# Side-chain swaps in a minibinder against a HicB-like antitoxin

The target was a HicB-like antitoxin domain-containing protein from Veillonellaceae.

Target sequence: MQERGEMMTYFYPAIFKHDAEKKIFTAVFPDLPGCQAQGRSMDEAAKKARDAMAASLLEMEEKEISIPLPSDERLLQHRLRHAKVCVMLVDMNSYRAFRAYKVKHAESKSAEWAASARKSRKSSFLSRVFGLR

Starting binder sequence: SERERRRVQRTFRESLRRAERIFRRLERRLGPRARGGKREFRKLKKRIQKAIRIGSPEAFDDLFEALDEILSVLERMLQKYRELLRQ

Modelled complex:
Amino acid sequence: MQERGEMMTYFYPAIFKHDAEKKIFTAVFPDLPGCQAQGRSMDEAAKKARDAMAASLLEMEEKEISIPLPSDERLLQHRLRHAKVCVMLVDMNSYRAFRAYKVKHAESKSAEWAASARKSRKSSFLSRVFGLR
Amino acid sequence: SERERRRVQRTFRESLRRAERIFRRLERRLGPRARGGKREFRKLKKRIQKAIRIGSPEAFDDLFEALDEILSVLERMLQKYRELLRQ
């Protein structure tokens, strides 16, 4: 239960699959449309999956989209013998606070740098906050 | 600003309390099997509490990283508990 006494902590199952040929682990959230991640190890994929989950939930909040109830991870694991089902956890209040802090910090540095160059590099908020390469 | 910094500190202190409640529930379920997770949780809790006390911009990066690691510890403990239920 996502909100069982922990209003700001969300639990969603992710389905992890390993593609041995490509040497990639993928994580997909059946309850969160378009929410997925990849990594070279189970640990990397799980970490990226938690980040993707947080971003997806924040987008739903901002767009006032109803947040879906999570599927039962035990039923999912029973049906998916060739995948591993793990529950991912996100604390949305700390995620929102950290994201707001990083935006302000990035804006301060960018203001000094942008005085010389540019404001057209608003590509992706996540790229700026999480430092994607 | 000082007010904004205090707000962030309070937010993460509350997040730590929530994580600790989840940890205590998992610890009860796992018993001795929680030993590794308990050690990791305690170290990360100290790290978060230190970062909160320092309150500098550099400490806030460490604060989020440590909380992220705590959530990973809880995820692993939760997975271990679920595996016990399947046996």

Every structure and binding effect described here was computed, not measured.

## Step 1: L to R at position 67, E to H at 75, R to V at 82

Binder L67 grazed target S94, and R82 formed a salt bridge with target E73. Binder E75 paired with target R50, lay against M88 and L89, and hydrogen-bonded to the L89 backbone.

In predicted binding, the starting design held a large advantage over this variant. R67 hydrogen-bonded to target S94, but H75 kept only target M88, and V82 met E73 without a charge. Losing both salt bridges probably hurt.

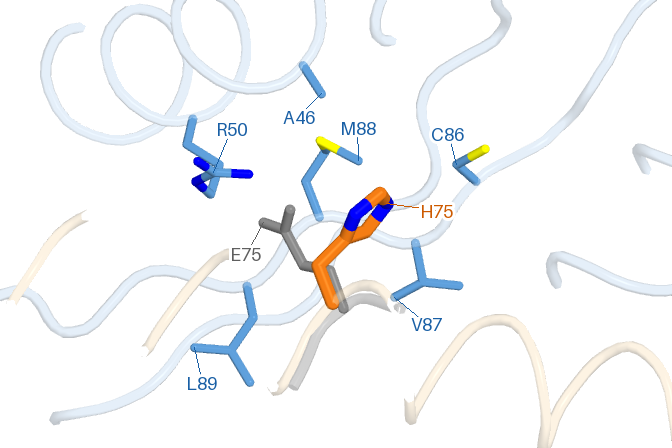
E to H at position 75 near target R50, M88 and L89, with the old side chain gray, the new one orange and target residues blue. Throughout, dashed lines are the polar contacts of just the one model drawn; the text counts only contacts that most of the models share.

## Step 2: F to Y at position 12, P to R at 57, E to L at 75

Binder F12 rested on target S94, the P57 backbone hydrogen-bonded to target Y101, and E75 held target R50 and L89.

With these swaps applied, predicted binding was greatly reduced. No reliable placement emerged, leaving the new contacts unknown, although leucine could not have made glutamate's polar bonds.

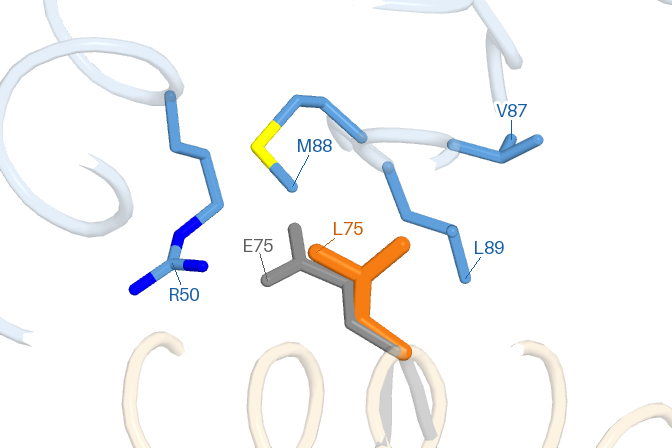
E to L at position 75, overlaid on the earlier pose beside target R50 and L89.

## Step 3: I to W at position 22, F to Y at 64

Binder I22 touched target T9, and F64 lay against target Y95 and F98.

In the prediction, this mutant looked like a setback. W22 reached target F11 and Y64 added target S94, but binder L71 and S72 lost target R50. The bulkier rings may have shifted how the helices sat.

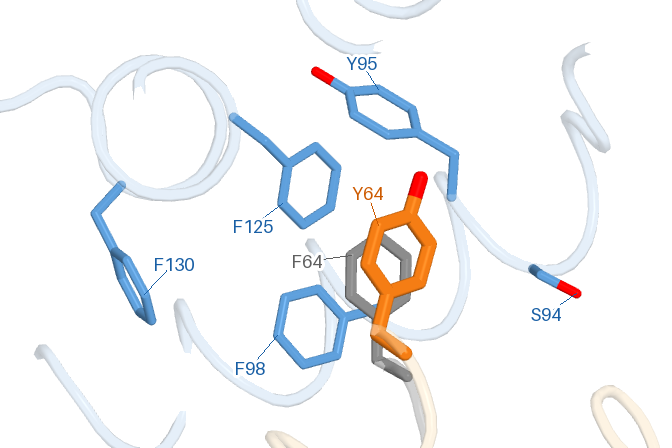
F to Y at position 64, with target S94, Y95 and F98.

## Step 4: I to A at position 22, L to H at 71, L to Y at 74

Binder I22, L71 and L74 touched target T9, R50 and L89, respectively.

These swaps were predicted to be highly detrimental to binding. The binder could not be placed with confidence. Changing the size or polarity of three hydrophobic residues plausibly spoiled their fit.

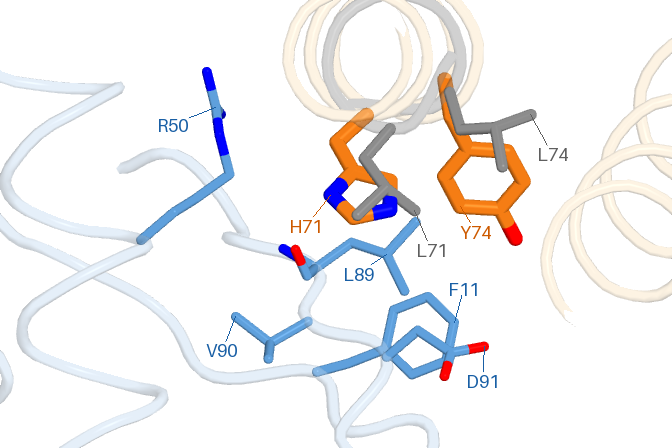
L to H at position 71 and L to Y at 74, near target R50 and L89.

## Step 5: R to H at position 7, L to I at 78, R to L at 82

Binder R7 had no lasting target contact, L78 lay on target F11 and V87, and R82 paired with target E73.

The computation left this variant better able to bind, and it became the working design. H7 stayed unengaged, I78 added target L89, and L82 rested on target E73 and R74. Broader packing may have outweighed the lost salt bridge.

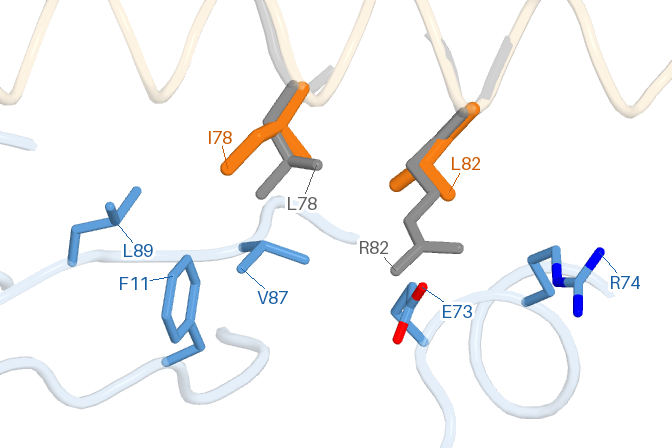
L to I at position 78 and R to L at 82, with target F11, E73, R74 and L89.

## Step 6: E to L at position 75, I to V at 78, Q to F at 79

Binder E75 bonded to target R50 and L89, I78 covered target F11, V87 and L89, and Q79 touched target C86.

With these changes, affinity was expected to fall sharply. As in step 2, a variant carrying L75 had no dependable pose, which cast suspicion on that swap without isolating it.

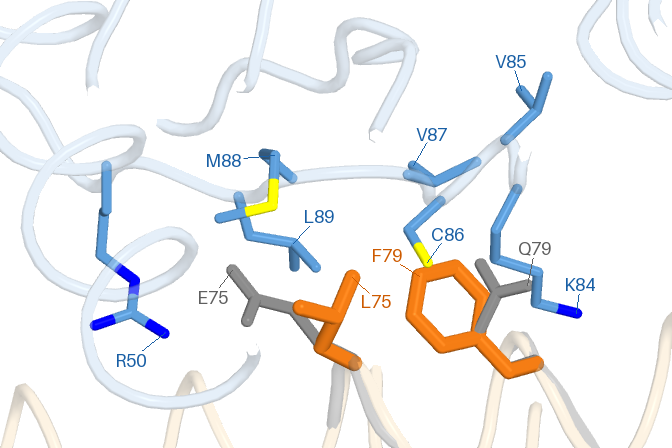
E to L at position 75 and Q to F at 79, overlaid on the earlier pose near target R50 and C86.

## Step 7: R to E at position 18, I to T at 78

Binder R18 touched target M8 and paired with D91, while I78 sat on the target's F11, V87 and L89 patch.

The predicted advantage went to the working design. E18 reached target M7 and T9 but brought negative charge near D91, and T78 only brushed target V87. Repulsion and lost hydrophobic packing probably both contributed.

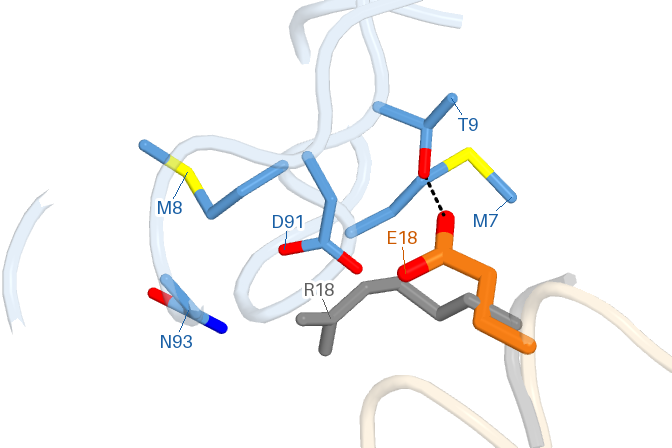
R to E at position 18, with target M7, T9 and D91.

## Step 8: G to L at position 36, E to D at 69

Neither binder G36, in helix 2, nor E69, in helix 3, touched the target consistently.

With both swaps applied, modelled binding was enhanced, and both were carried forward. Binder D69 and its neighbor D68 each gained a salt bridge to target K47. The shorter acid may have placed its charge better, though L36, still without a target partner, could have helped indirectly.

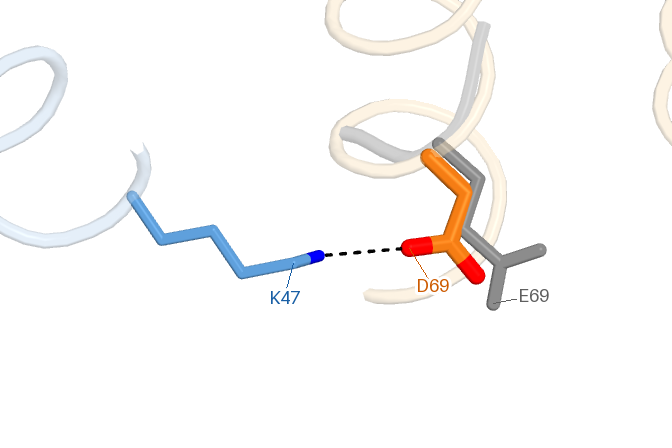
E to D at position 69, beside target K47.

## Step 9: L to F at position 67, S to T at 72

Binder L67 scarcely reached target S94, and S72 hydrogen-bonded to target R50.

This mutant looked like an improvement in predicted binding and became the working design. F67 lay against target D91 and S94, T72 kept the hydrogen bond, and binder R76 gained a salt bridge to target D43. The ring plausibly filled spare room, but the swaps were not tested separately.

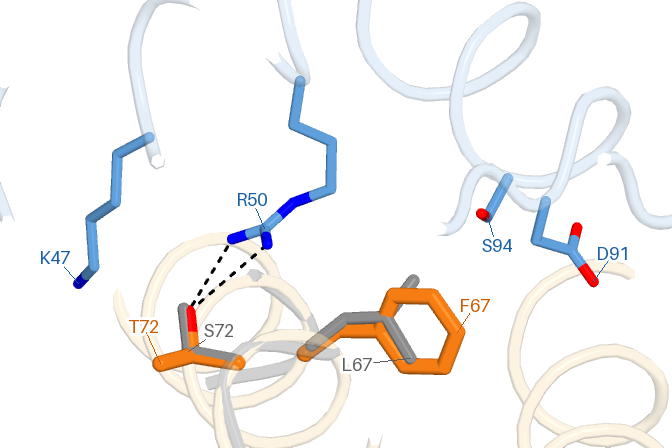
L to F at position 67 and S to T at 72, with target R50, D91 and S94.

## Step 10: D to I at position 69, L to K at 74

Binder D69 paired with target K47, and L74 leaned on target L89.

Relative to the working design, the pair was computed to be very harmful to binding. I69 lost the salt bridge, and K74 set a charged side chain against hydrophobic target L89. Binder I22 also lost target F11 and L89, suggesting a disturbed nonpolar patch.

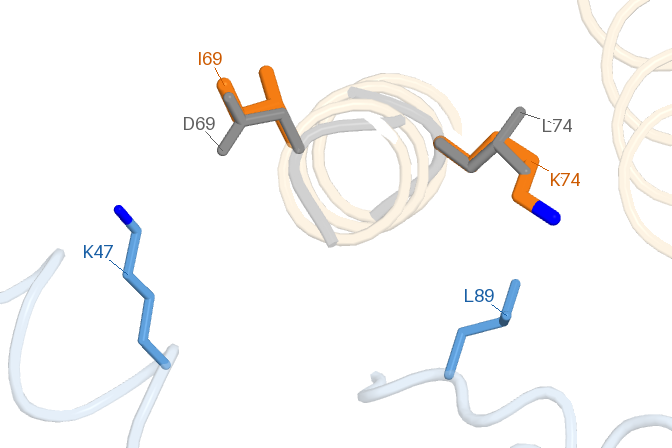
D to I at position 69 and L to K at 74, with target K47 and L89.

## Step 11: F to V at position 60, F to T at 67, Q to L at 79

Binder F60 touched target Y101, and F67 met target D91 and S94. Binder Q79 hydrogen-bonded to the target backbone at V85 and V87.

The variant was predicted to be less able to bind. V60 kept its partner, T67 only skimmed target S94, and L79 rested on target K84. Reduced packing and lost backbone bonds were both plausible causes.

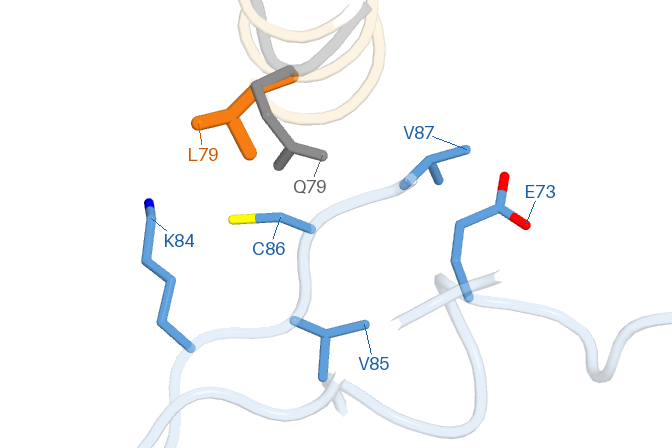
Q to L at position 79, with target K84, V85 and V87.

## Step 12: F to Y at position 64, D to S at 68, E to Q at 83

Binder F64 contacted target F98, Y101 and K102. Binder D68 paired with target K47 and R50, and E83 with target K84.

After these swaps, affinity was expected to decrease. Y64 lay on target Y95 and F98, S68 hydrogen-bonded to target R50, and Q83 disengaged. The shifted ring or the missing salt bridges could have been responsible.

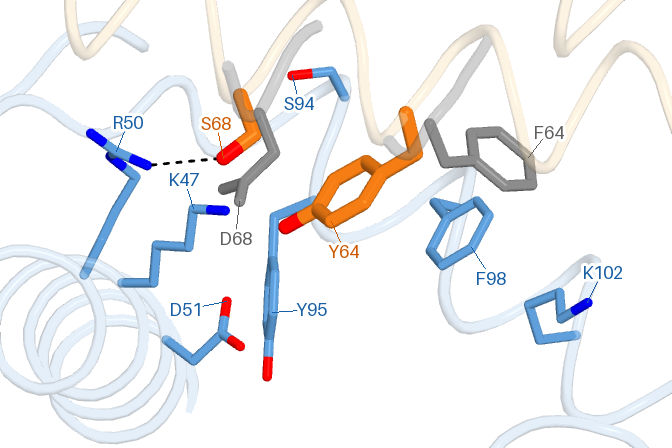
F to Y at position 64 and D to S at 68, with target K47, R50, Y95 and F98.

## Step 13: E to L at position 4, D to S at 68

Binder E4 touched target Y101, and D68 bridged target K47 and R50.

Predicted binding was about tied, so the working design stayed. L4 spread across target A100, Y101 and K104, while S68 again hydrogen-bonded to target R50. Either the D68 charge mattered little or the new packing compensated.

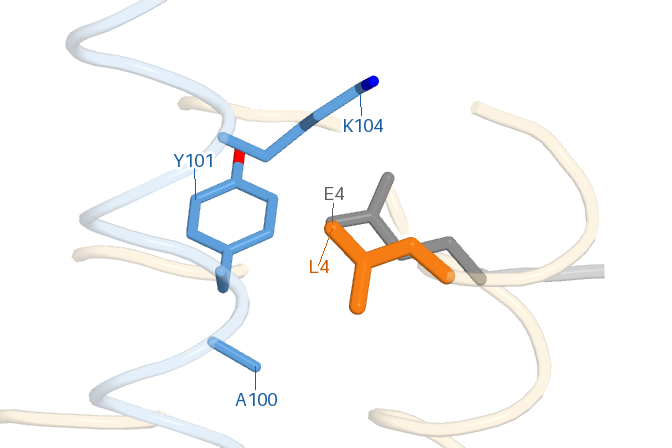
E to L at position 4, with target A100, Y101 and K104.

## Step 14: F to D at position 12, E to D at 75

Binder F12 lay on target S94, and E75 engaged target R50, M88 and L89.

With both aspartates in place, computed binding was severely reduced, and no trustworthy pose remained. D75 kept the charge but may have been too short for glutamate's bonds. Replacing the F12 ring with an acid could also have been costly.

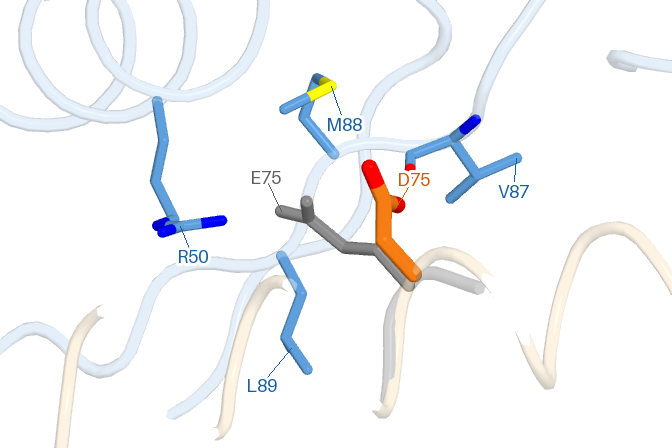
E to D at position 75, overlaid on the earlier pose near target R50 and L89.

## Step 15: F to L at position 12, E to W at 75

Again, binder F12 started on target S94, with E75 bonded to target R50 and L89.

This mutant looked like a move backward in predicted binding. L12 kept its contact, and W75 lay against target M42, A46 and M88. That packing apparently did not make up for the lost polar bonds.

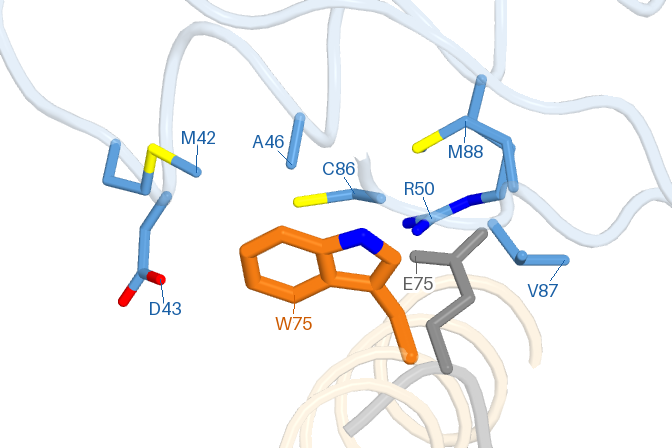
E to W at position 75, with target M42, A46, R50 and M88.

## Step 16: D to Y at position 69, E to V at 75

Binder D69 and E75 formed salt bridges with target K47 and R50, respectively.

The pair was predicted to be detrimental to binding. Y69 only grazed target K47, and V75 kept just target M88. Removing two acids facing this basic patch was the likely cause.

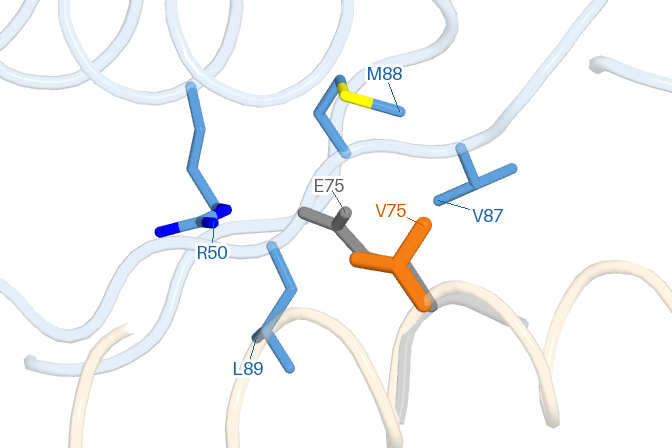
E to V at position 75, with target R50 and M88.

## Step 17: L to V at position 85, R to E at 86

Binder L85 brushed target R74, while R86 paired with target E73 but sat near the target's positive K84.

The modelled variant was about as able to bind as before and was not kept. V85 remained marginal, and E86 paired with target R74, seemingly trading one salt bridge for another.

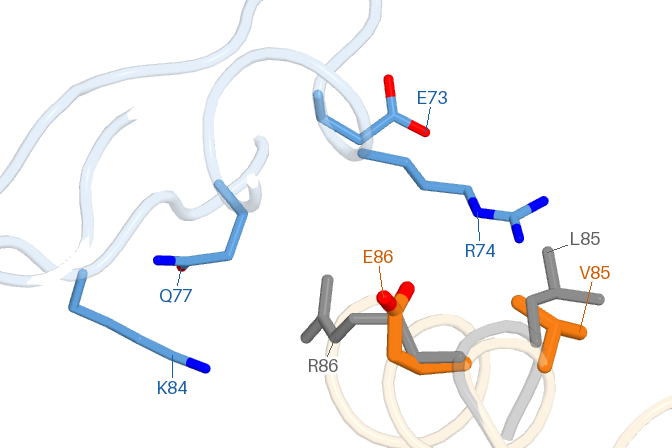
L to V at position 85 and R to E at 86, with target E73, R74 and K84.

## Step 18: D to M at position 61, L to I at 85

Binder D61 paired with target K102, and L85 lightly touched target R74.

With these swaps, affinity was expected to stay roughly level, and the working design stood. M61 met target L126 and I85 settled on target R74, so added packing perhaps offset the lost salt bridge.

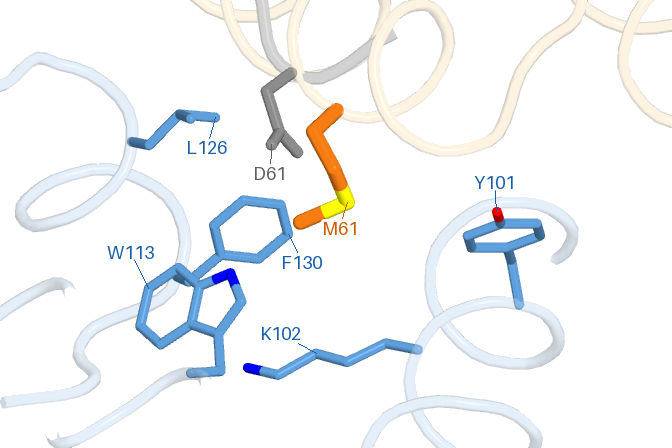
D to M at position 61, with target K102 and L126.

## The final design and what this target wants

The best design came from step 9, and its predicted binding was far better than the start's, with a confidently modelled interface. It carried H7, I78 and L82 from step 5, L36 and D69 from step 8, and F67 and T72 from step 9.

Final binder sequence: SERERRHVQRTFRESLRRAERIFRRLERRLGPRARLGKREFRKLKKRIQKAIRIGSPEAFDDLFEAFDDILTVLERMIQKYLELLRQ

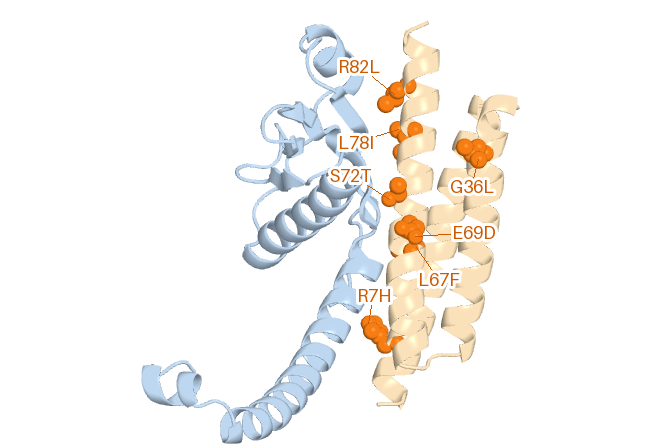
The final complex, with the target pale blue, the binder pale orange and side chains changed from the start as orange spheres.

Binder helix 3 carried most of the interface, supported by helix 1. Because swaps always came in groups, single-position preferences remained inferences. Most consistently, the predictions favored glutamate at binder position 75, reaching both target R50 and the L89 backbone. Every variant that replaced it fared worse, even with aspartate.

They also favored aliphatic binder residues at 22, 71, 74 and 78 over target F11, V87 and L89, and phenylalanines at 12, 60, 64 and 67 along the target stretch from D91 to K102. The favored polar partners were binder R18 for target D91, D69 for target K47, T72 for target R50, and Q79 for the target's strand backbone.

Binder positions 4, 61, 68, 85 and 86 tolerated the swaps that came with replacement contacts. The predictions argued against an acid facing target D91, polar or charged residues on the hydrophobic patch, and tyrosine at binder position 64.